An arginine on one helix of the target marks this binding site, a positive charge beside a stretch of hydrophobic side chains and an exposed strand edge. The target is a putative transposase from Eubacteriales, a YhgA-like domain-containing protein, and the binder is a 66-residue minibinder.

Target sequence: MTIFFGSEEWDGPLSLFDMMDVSDPEVLACVDNYHVRLIAPAQMADEEIMKFQSSLREVMLFIKYSKDKENLSMVLAANERRFREVERRAADVIEAITNSGIKYDEEDEVVNVCQAIQEIRMEERKIGEQDGELRKAKEAARNFYNLGVDVEKIAQGVGYAVETVKGWLGLES

Starting binder: NHSGEPFFDTFFKLNGLPLRILVYADGEYRVFDSETGRELKPYDFSKETLRVIRQLVELVQEFFRQ

Predicted starting complex, target first:
């Protein structure tokens, strides 16, 4: 059985198995005893993943949705009970494969993946809001400057130091 | 040391490294660079990477025992 633990579509070595020389008696004996079945989470229906009874179920379900933040959040919420208490081994594998930024203490035996992802999303939102506020302040400073407002008054209005606003406007920095 | 044919064959990319792992019924496993076909030994990996490989092997083995 072959499992592909990537979030992308499988296009790899399955063709190598299909191209094996099956006329060789030693190869034929191997093939008769070797069961090759591809499992790729990105290509499985959720219902098939849900039949898994071990922590590999959470690994596969997370990998399937890991590139889609909205769908990942919905899948975590729909399976909150299991994703709240993911065993450490499964959480380590999830993070290593997806590089999602999941953080937990070295001593934790179980990981709340739902909470970890929520914290990541909240931090991303906080950073985005800070960047958006800075961008709007720069836009306002430019607009007021073009209207003839004194730089000192602009700085007071946007809540930044005069030297900072001068730098944005390309003045005497 | 492996005692027969692998019962499980898995592919994944870990930190940009494409790996192939063969898992045997006796619990042994072999790791290959899936692009070159070169077998990789424990000393080819960091401690962290080795731990993740072992954890993945354990999860796979437990799945097939159910």
């Amino acid at each position: 059985m072959t499992i592909f633990f990537g979030s992308e579509e499988w296009d790899g070595p399955l063709s190598l198995f299909d191209m094996m020389d099956v006329s060789d008696p030693e190869v034929l004996a191997c093939v008769d005893n070797y069961h090759v079945r591809l499992i790729a989470p990105a290509q499985m229906a959720d219902e098939e993943i849900m039949k898994f009874q071990s922590s590999l179920r959470e690994v596969m379900l997370f990998i399937k949705y890991s590139k889609d933040k909205e769908n990942l959040s919905m899948v975590l919420a729909a399976n909150e009970r299991r994703f709240r208490e993911v065993e450490r081994r499964a959480a380590d594998v999830i993070e290593a494969i997806t590089n999602s930024g999941i953080k937990y203490d070295e001593e934790d035996e179980v990981v709340n993946v739902c909470q970890a992802i929520q914290e990541i999303r909240m931090e991303e939102r906080k950073i985005g809001e800070q960047d958006g506020e800075l961008r709007k302040a720069k836009e306002a400073a430019r607009n007021f400057y073009n209207l003839g407002v004194d730089v000192e008054k602009i700085a007071q209005g946007v809540g930044y130091a005069v030297e900072t606003v001068k730098g944005w406007l390309g003045l005497e920095s | 040391n492996h005692s027969g044919e692998p019962f499980f064959d898995t592919f994944f990319k870990l930190n940009g490294l494409p790996l192939r792992i063969l898992v045997y019924a006796d619990g042994e496993y072999r790791v290959f660079d899936s692009e070159t076909g070169r077998e990789l030994k424990p000393y080819d990996f960091s401690k962290e990477t080795l731990r993740v490989i072992r954890q993945l092997v354990e999860l796979v083995q437990e799945f097939f025992r159910q």

All structures and outcomes here are computed, and none is measured. The binder's first strand pairs with the target's N-terminal strand, while its helix lies against that arginine, R89, and its neighbours. Each trial alters the parent, meaning the best design so far.

What does F11M+E62G do? The variant scores below the parent. In the parent, binder F11 rests against target T2 and W10, and binder E62 forms a salt bridge with target R89. The variant cannot be placed reliably on the target, and this trial alone cannot separate the two changes.

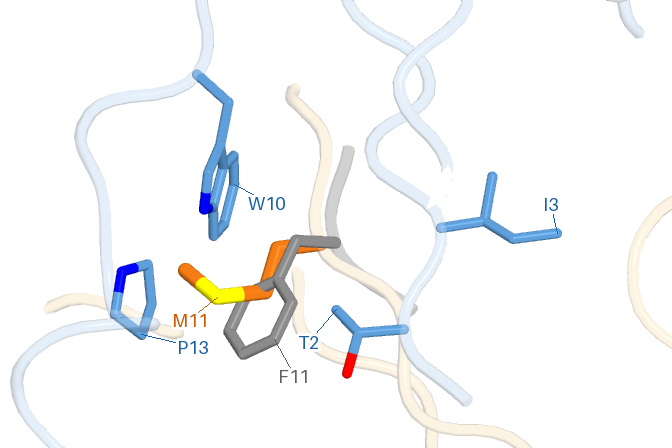
F11M, laid onto the parent's pose, with the old side chain gray, the new one orange and target T2, I3, W10 and P13 blue. Each close-up shows one of several predicted models, with close polar atoms joined by dashes; the discussion ignores those that don't recur across predictions.

How does E62I fare on its own? It is expected to reduce affinity. Isoleucine has no charge to offer target R89, and no dependable binding pose emerges, which suggests that the salt bridge helps seat the helix.

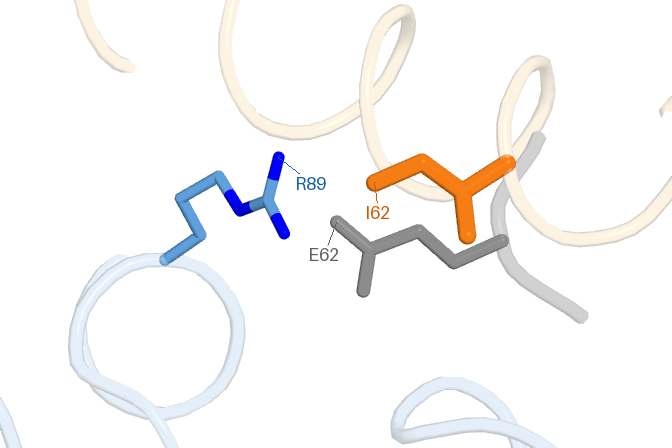
E62I beside target R89.

What about E5D+E62H? The modelled interaction gets much weaker. Binder E5, in a loop, only grazes target N33 and Y34, whereas histidine at 62 removes a negative partner of target R89. That makes E62H the likelier cause, though the changes come together and the new pose is uncertain.

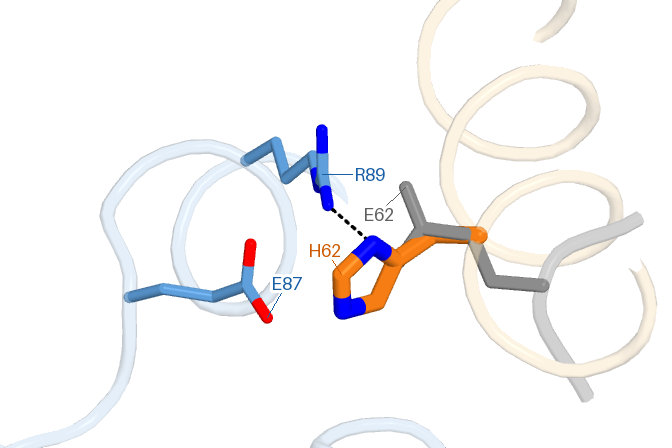
E62H with target E87 and R89.

Does Q66M, at the binder's C-terminus, make a difference? It scores about level with the parent. Glutamine skims target Q53 and S54, while methionine settles against Q53. Contact from a chain end may be worth little, and the change is not kept.

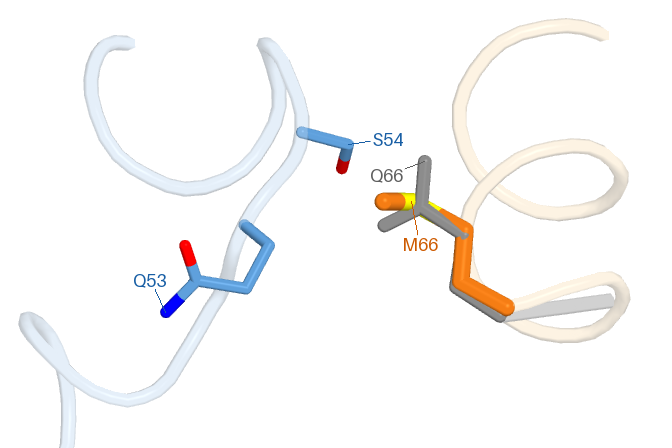
Q66M near target Q53 and S54.

What happens with V60W in the helix? Predicted affinity hardly moves. Valine has no consistent contact with the target, while tryptophan reaches its hydrophobic I3, F5, I39, F52 and L56. The contacts do not explain why this brings no gain, and valine stays.

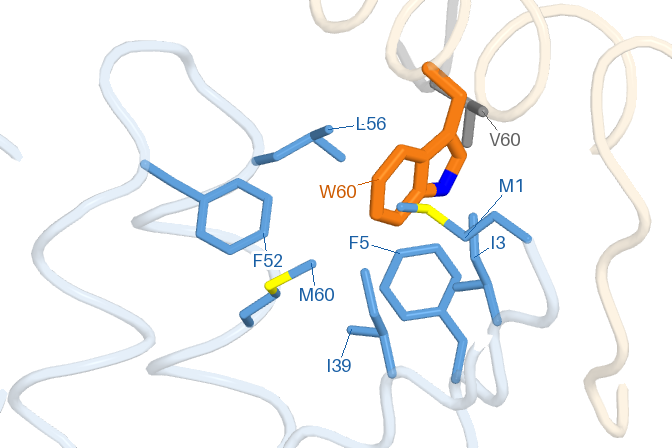
V60W among target I3, F5, I39, F52 and L56.

How does an aromatic ring do at 62, with E62F? This variant is expected to be a much weaker binder. Phenylalanine cannot replace glutamate's salt bridge to target R89, and the prediction finds no convincing pose. Hydrophobic bulk seems a poor substitute for charge here.

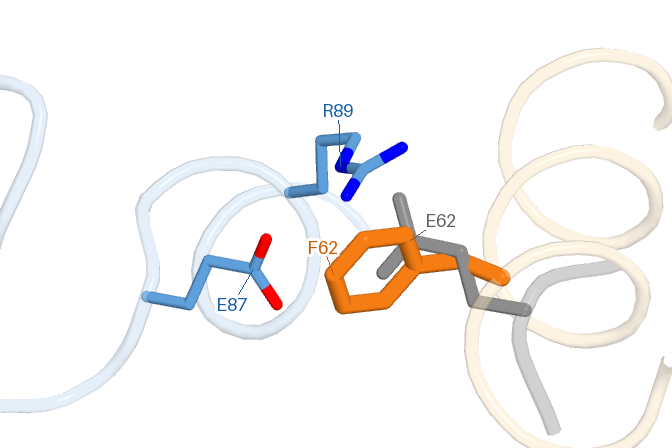
E62F alongside target E87 and R89.

What comes of E5I? The modelled interaction is essentially unchanged. The binder's loop gives up its faint touch on target N33 and Y34, and isoleucine finds no lasting partner. The position appears peripheral, and the parent stands.

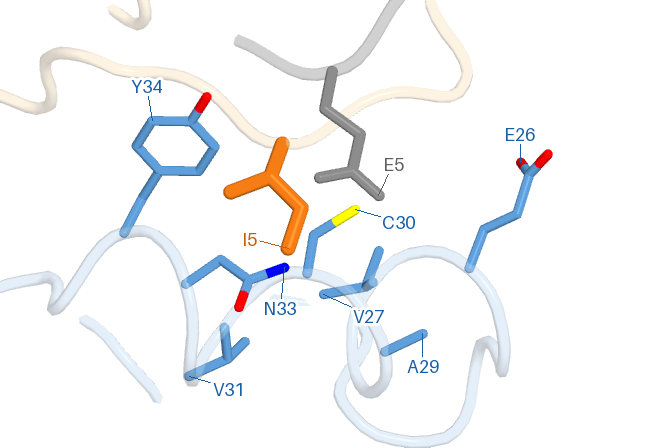
E5I near target residues including V31, N33 and Y34.

What does F11M do by itself? It scores about the same as the parent and is set aside. The pose shifts, and methionine retains contact with target W10 and a backbone hydrogen bond to F5, but loses T2 and the bond to I3. This tolerance points to E62G as the likely source of the first trial's decline.

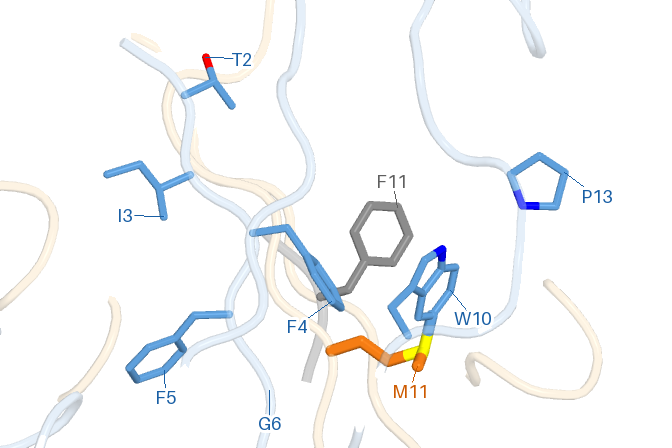
F11M with target T2, I3, F4, F5 and W10.

And leucine at the same position, F11L? Expected affinity is again similar, so F11 remains. Leucine preserves the backbone bonds to target I3 and F5 and touches F4 as well as T2 and W10, while binder D9 loses its backbone bond to target M1. An aromatic ring seems optional here.

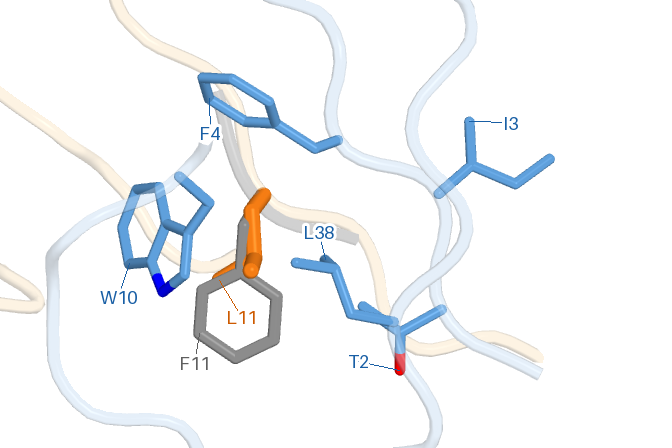
F11L, with the old binder laid onto the new pose, beside target T2, I3, F4 and W10.

What is the effect of F63L, near the end of the helix? It is expected to enhance affinity greatly, and the variant becomes the parent. Phenylalanine touches target M1, F52 and L56, and leucine keeps only F52 and L56. Binder L59 now meets target L56 and binder V60 meets target F5, although some contacts go, including binder T10's hydrogen bond to target I3. The smaller side chain may let the helix fit this hydrophobic surface more snugly.

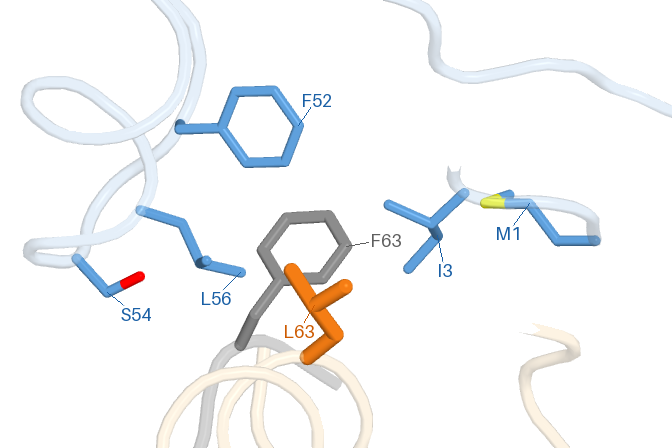
F63L among target M1, I3, F52 and L56.

How does this parent respond to E62R? The modelled interaction gets far weaker. A salt bridge to target R89 is exchanged for a second positive charge, and no trustworthy pose results. Repulsion may contribute, but the feature common to every replacement at 62 is the loss of the acid.

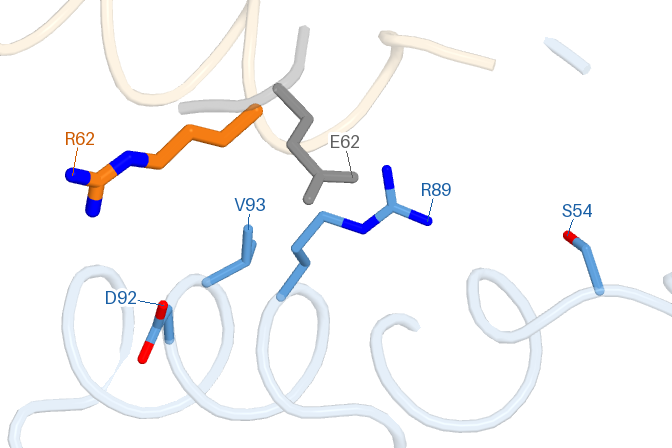
E62R with target S54, R89, D92 and V93.

What does N15F do in the loop after the first strand? It scores above the parent and is carried forward. Asparagine only brushes target N99, while phenylalanine lies against target A96 and its backbone hydrogen-bonds to that residue's backbone. Covering the small, nonpolar alanine plausibly helps anchor the loop.

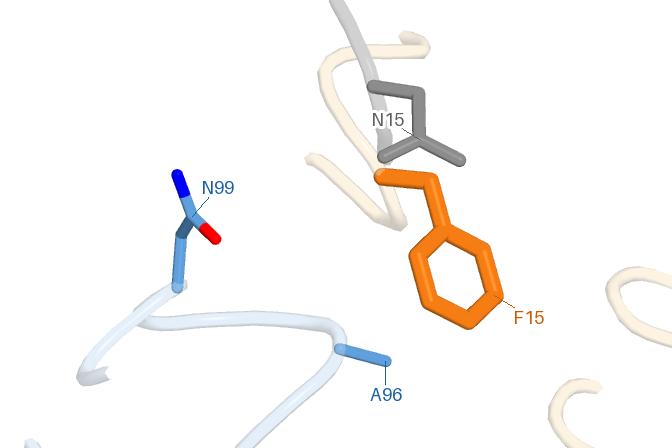
N15F beside target A96 and N99.

What follows from adding a hydroxyl, with F11Y? The variant is expected to be a weaker binder. Tyrosine holds the backbone bonds to target I3 and F5 and the contact with T2, but loses W10. Phenylalanine, methionine and leucine all touch that tryptophan, so a polar tip may be unwelcome beside it.

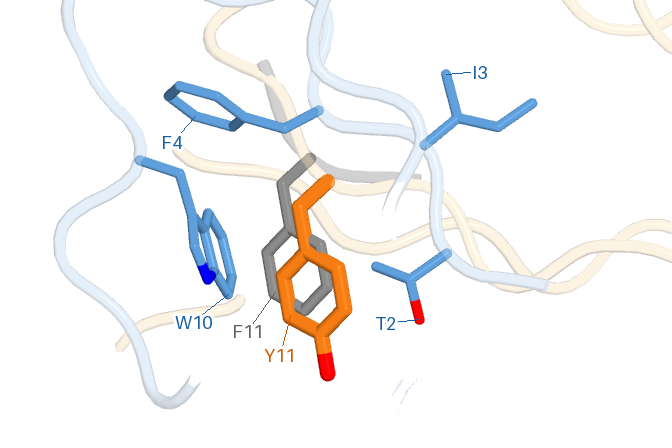
F11Y with target T2, I3, F4 and W10.

How does F15W compare? Predicted affinity holds steady, and F15 stays. Tryptophan makes the same backbone bond and side-chain contact with target A96, so the larger ring apparently has little more to cover.

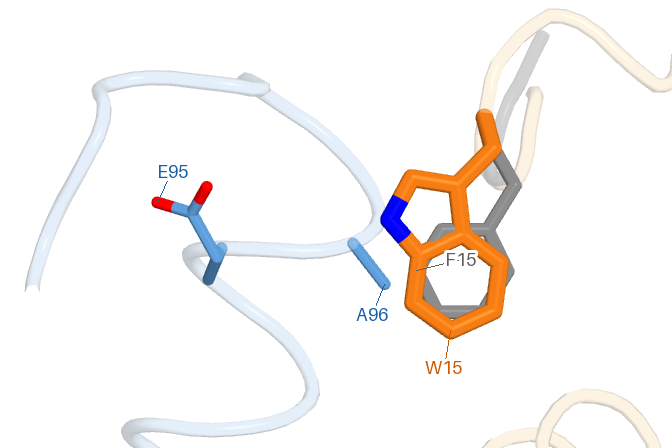
F15W next to target E95 and A96.

What about F12A+L14I, both in the first strand? The modelled interaction gets stronger, and both changes join the parent. Alanine still touches target F5, as phenylalanine does, while isoleucine sits more loosely than leucine against target A96 and I97. Binder V52 gains contact with target A96, and binder T10 loses target I3. A slimmer strand may give the helix room to settle, but neither change can be credited alone.

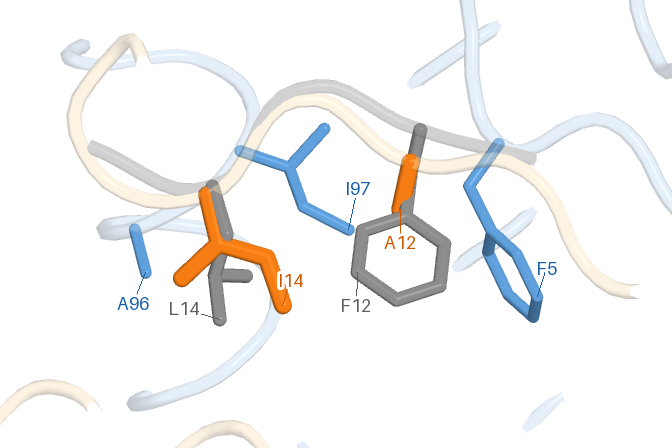
F12A+L14I with target F5, A96 and I97.

Where does F8I land? It scores roughly even with the parent and is not adopted. Both side chains lean on target M1 and I3, suggesting that a branched hydrophobic residue serves as well as a ring on this part of the strand.

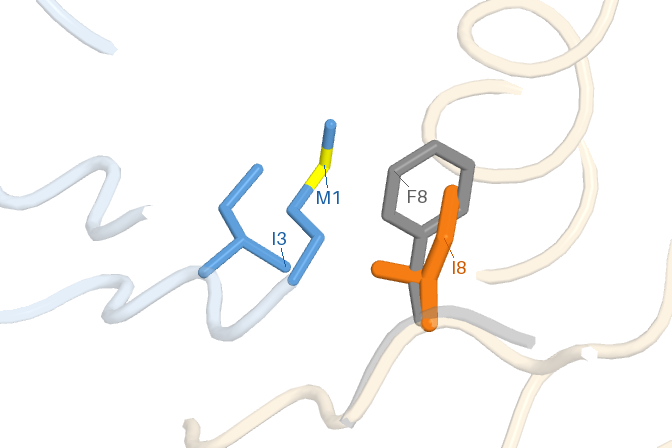
F8I beside target M1 and I3.

What does T10L do, further along the strand? Expected affinity stays about where it is, and threonine is retained. Leucine adds target I3 to the existing contact with F5. Meanwhile binder E58 loses its close packing with target R89, and binder E62 nears the like-charged target E87, which might offset any benefit.

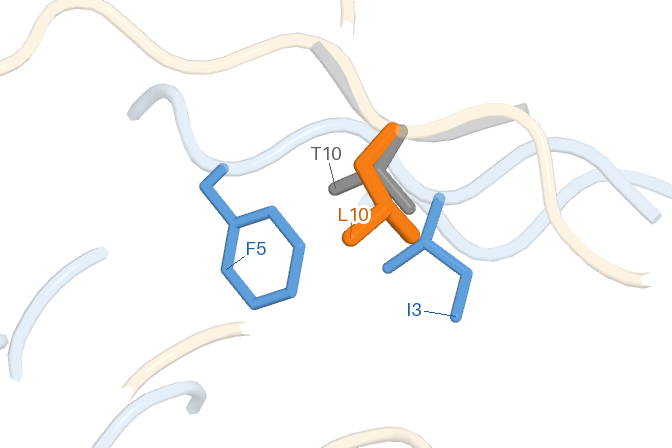
T10L with target I3 and F5.

What happens when Q55N shortens a helix side chain? The modelled interaction is about as strong as before, so Q55 remains. Asparagine still hydrogen-bonds to target D92 and touches R89, though it no longer nestles against D92. Either amide seems able to do the polar job.

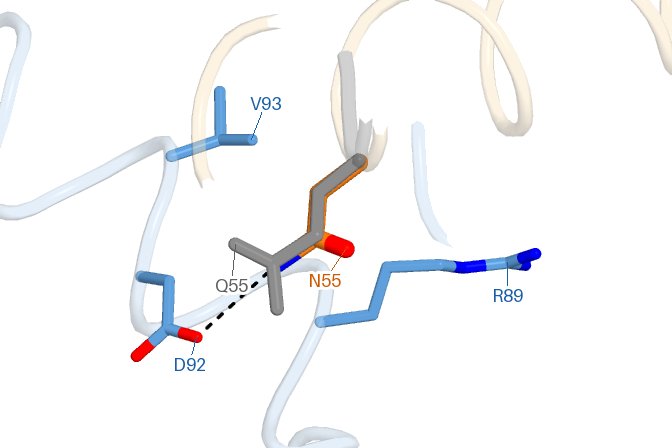
Q55N near target R89, D92 and V93.

The best design of the series carries F12A+L14I+N15F+F63L. Its interface is predicted with confidence, and it is expected to be a much stronger binder than the start.

Final binder: NHSGEPFFDTFAKIFGLPLRILVYADGEYRVFDSETGRELKPYDFSKETLRVIRQLVELVQELFRQ

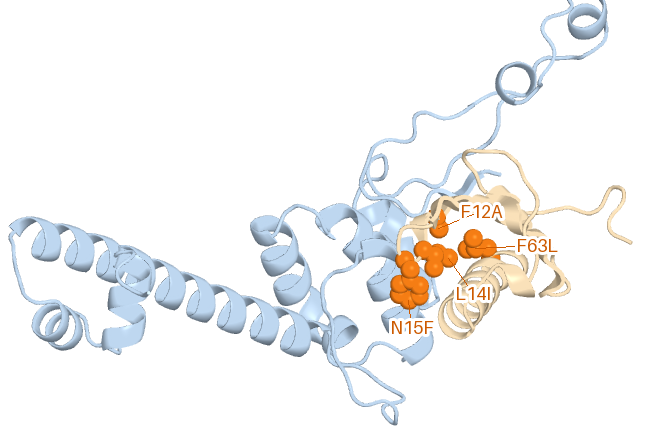
The final complex, with the target pale blue, the binder pale orange and the side chains that differ from the start shown as orange spheres.

Against this target, the predictions favor a strand whose positions 9 and 11 pair with the backbone of target M1, I3 and F5. Binder positions 8 and 11 suit nonpolar side chains, with 11 reaching target W10. Further along, they favor alanine at 12 together with isoleucine at 14, and an aromatic residue at 15 to cover target A96.

On the binder's helix, hydrophobic V52, L56, L59 and V60 meet the target surface formed by F5, L56, V93 and A96, and leucine is strongly preferred to phenylalanine at 63, against target F52 and L56. Along the polar edge, binder R51 and Q55 engage target D92, while binder E58 and E62 pair with target R89. Extra hydrophobic contact at binder positions 10, 60 or 66 brings no predicted gain. The things to avoid are tyrosine at 11 and, above all, giving up the glutamate at 62.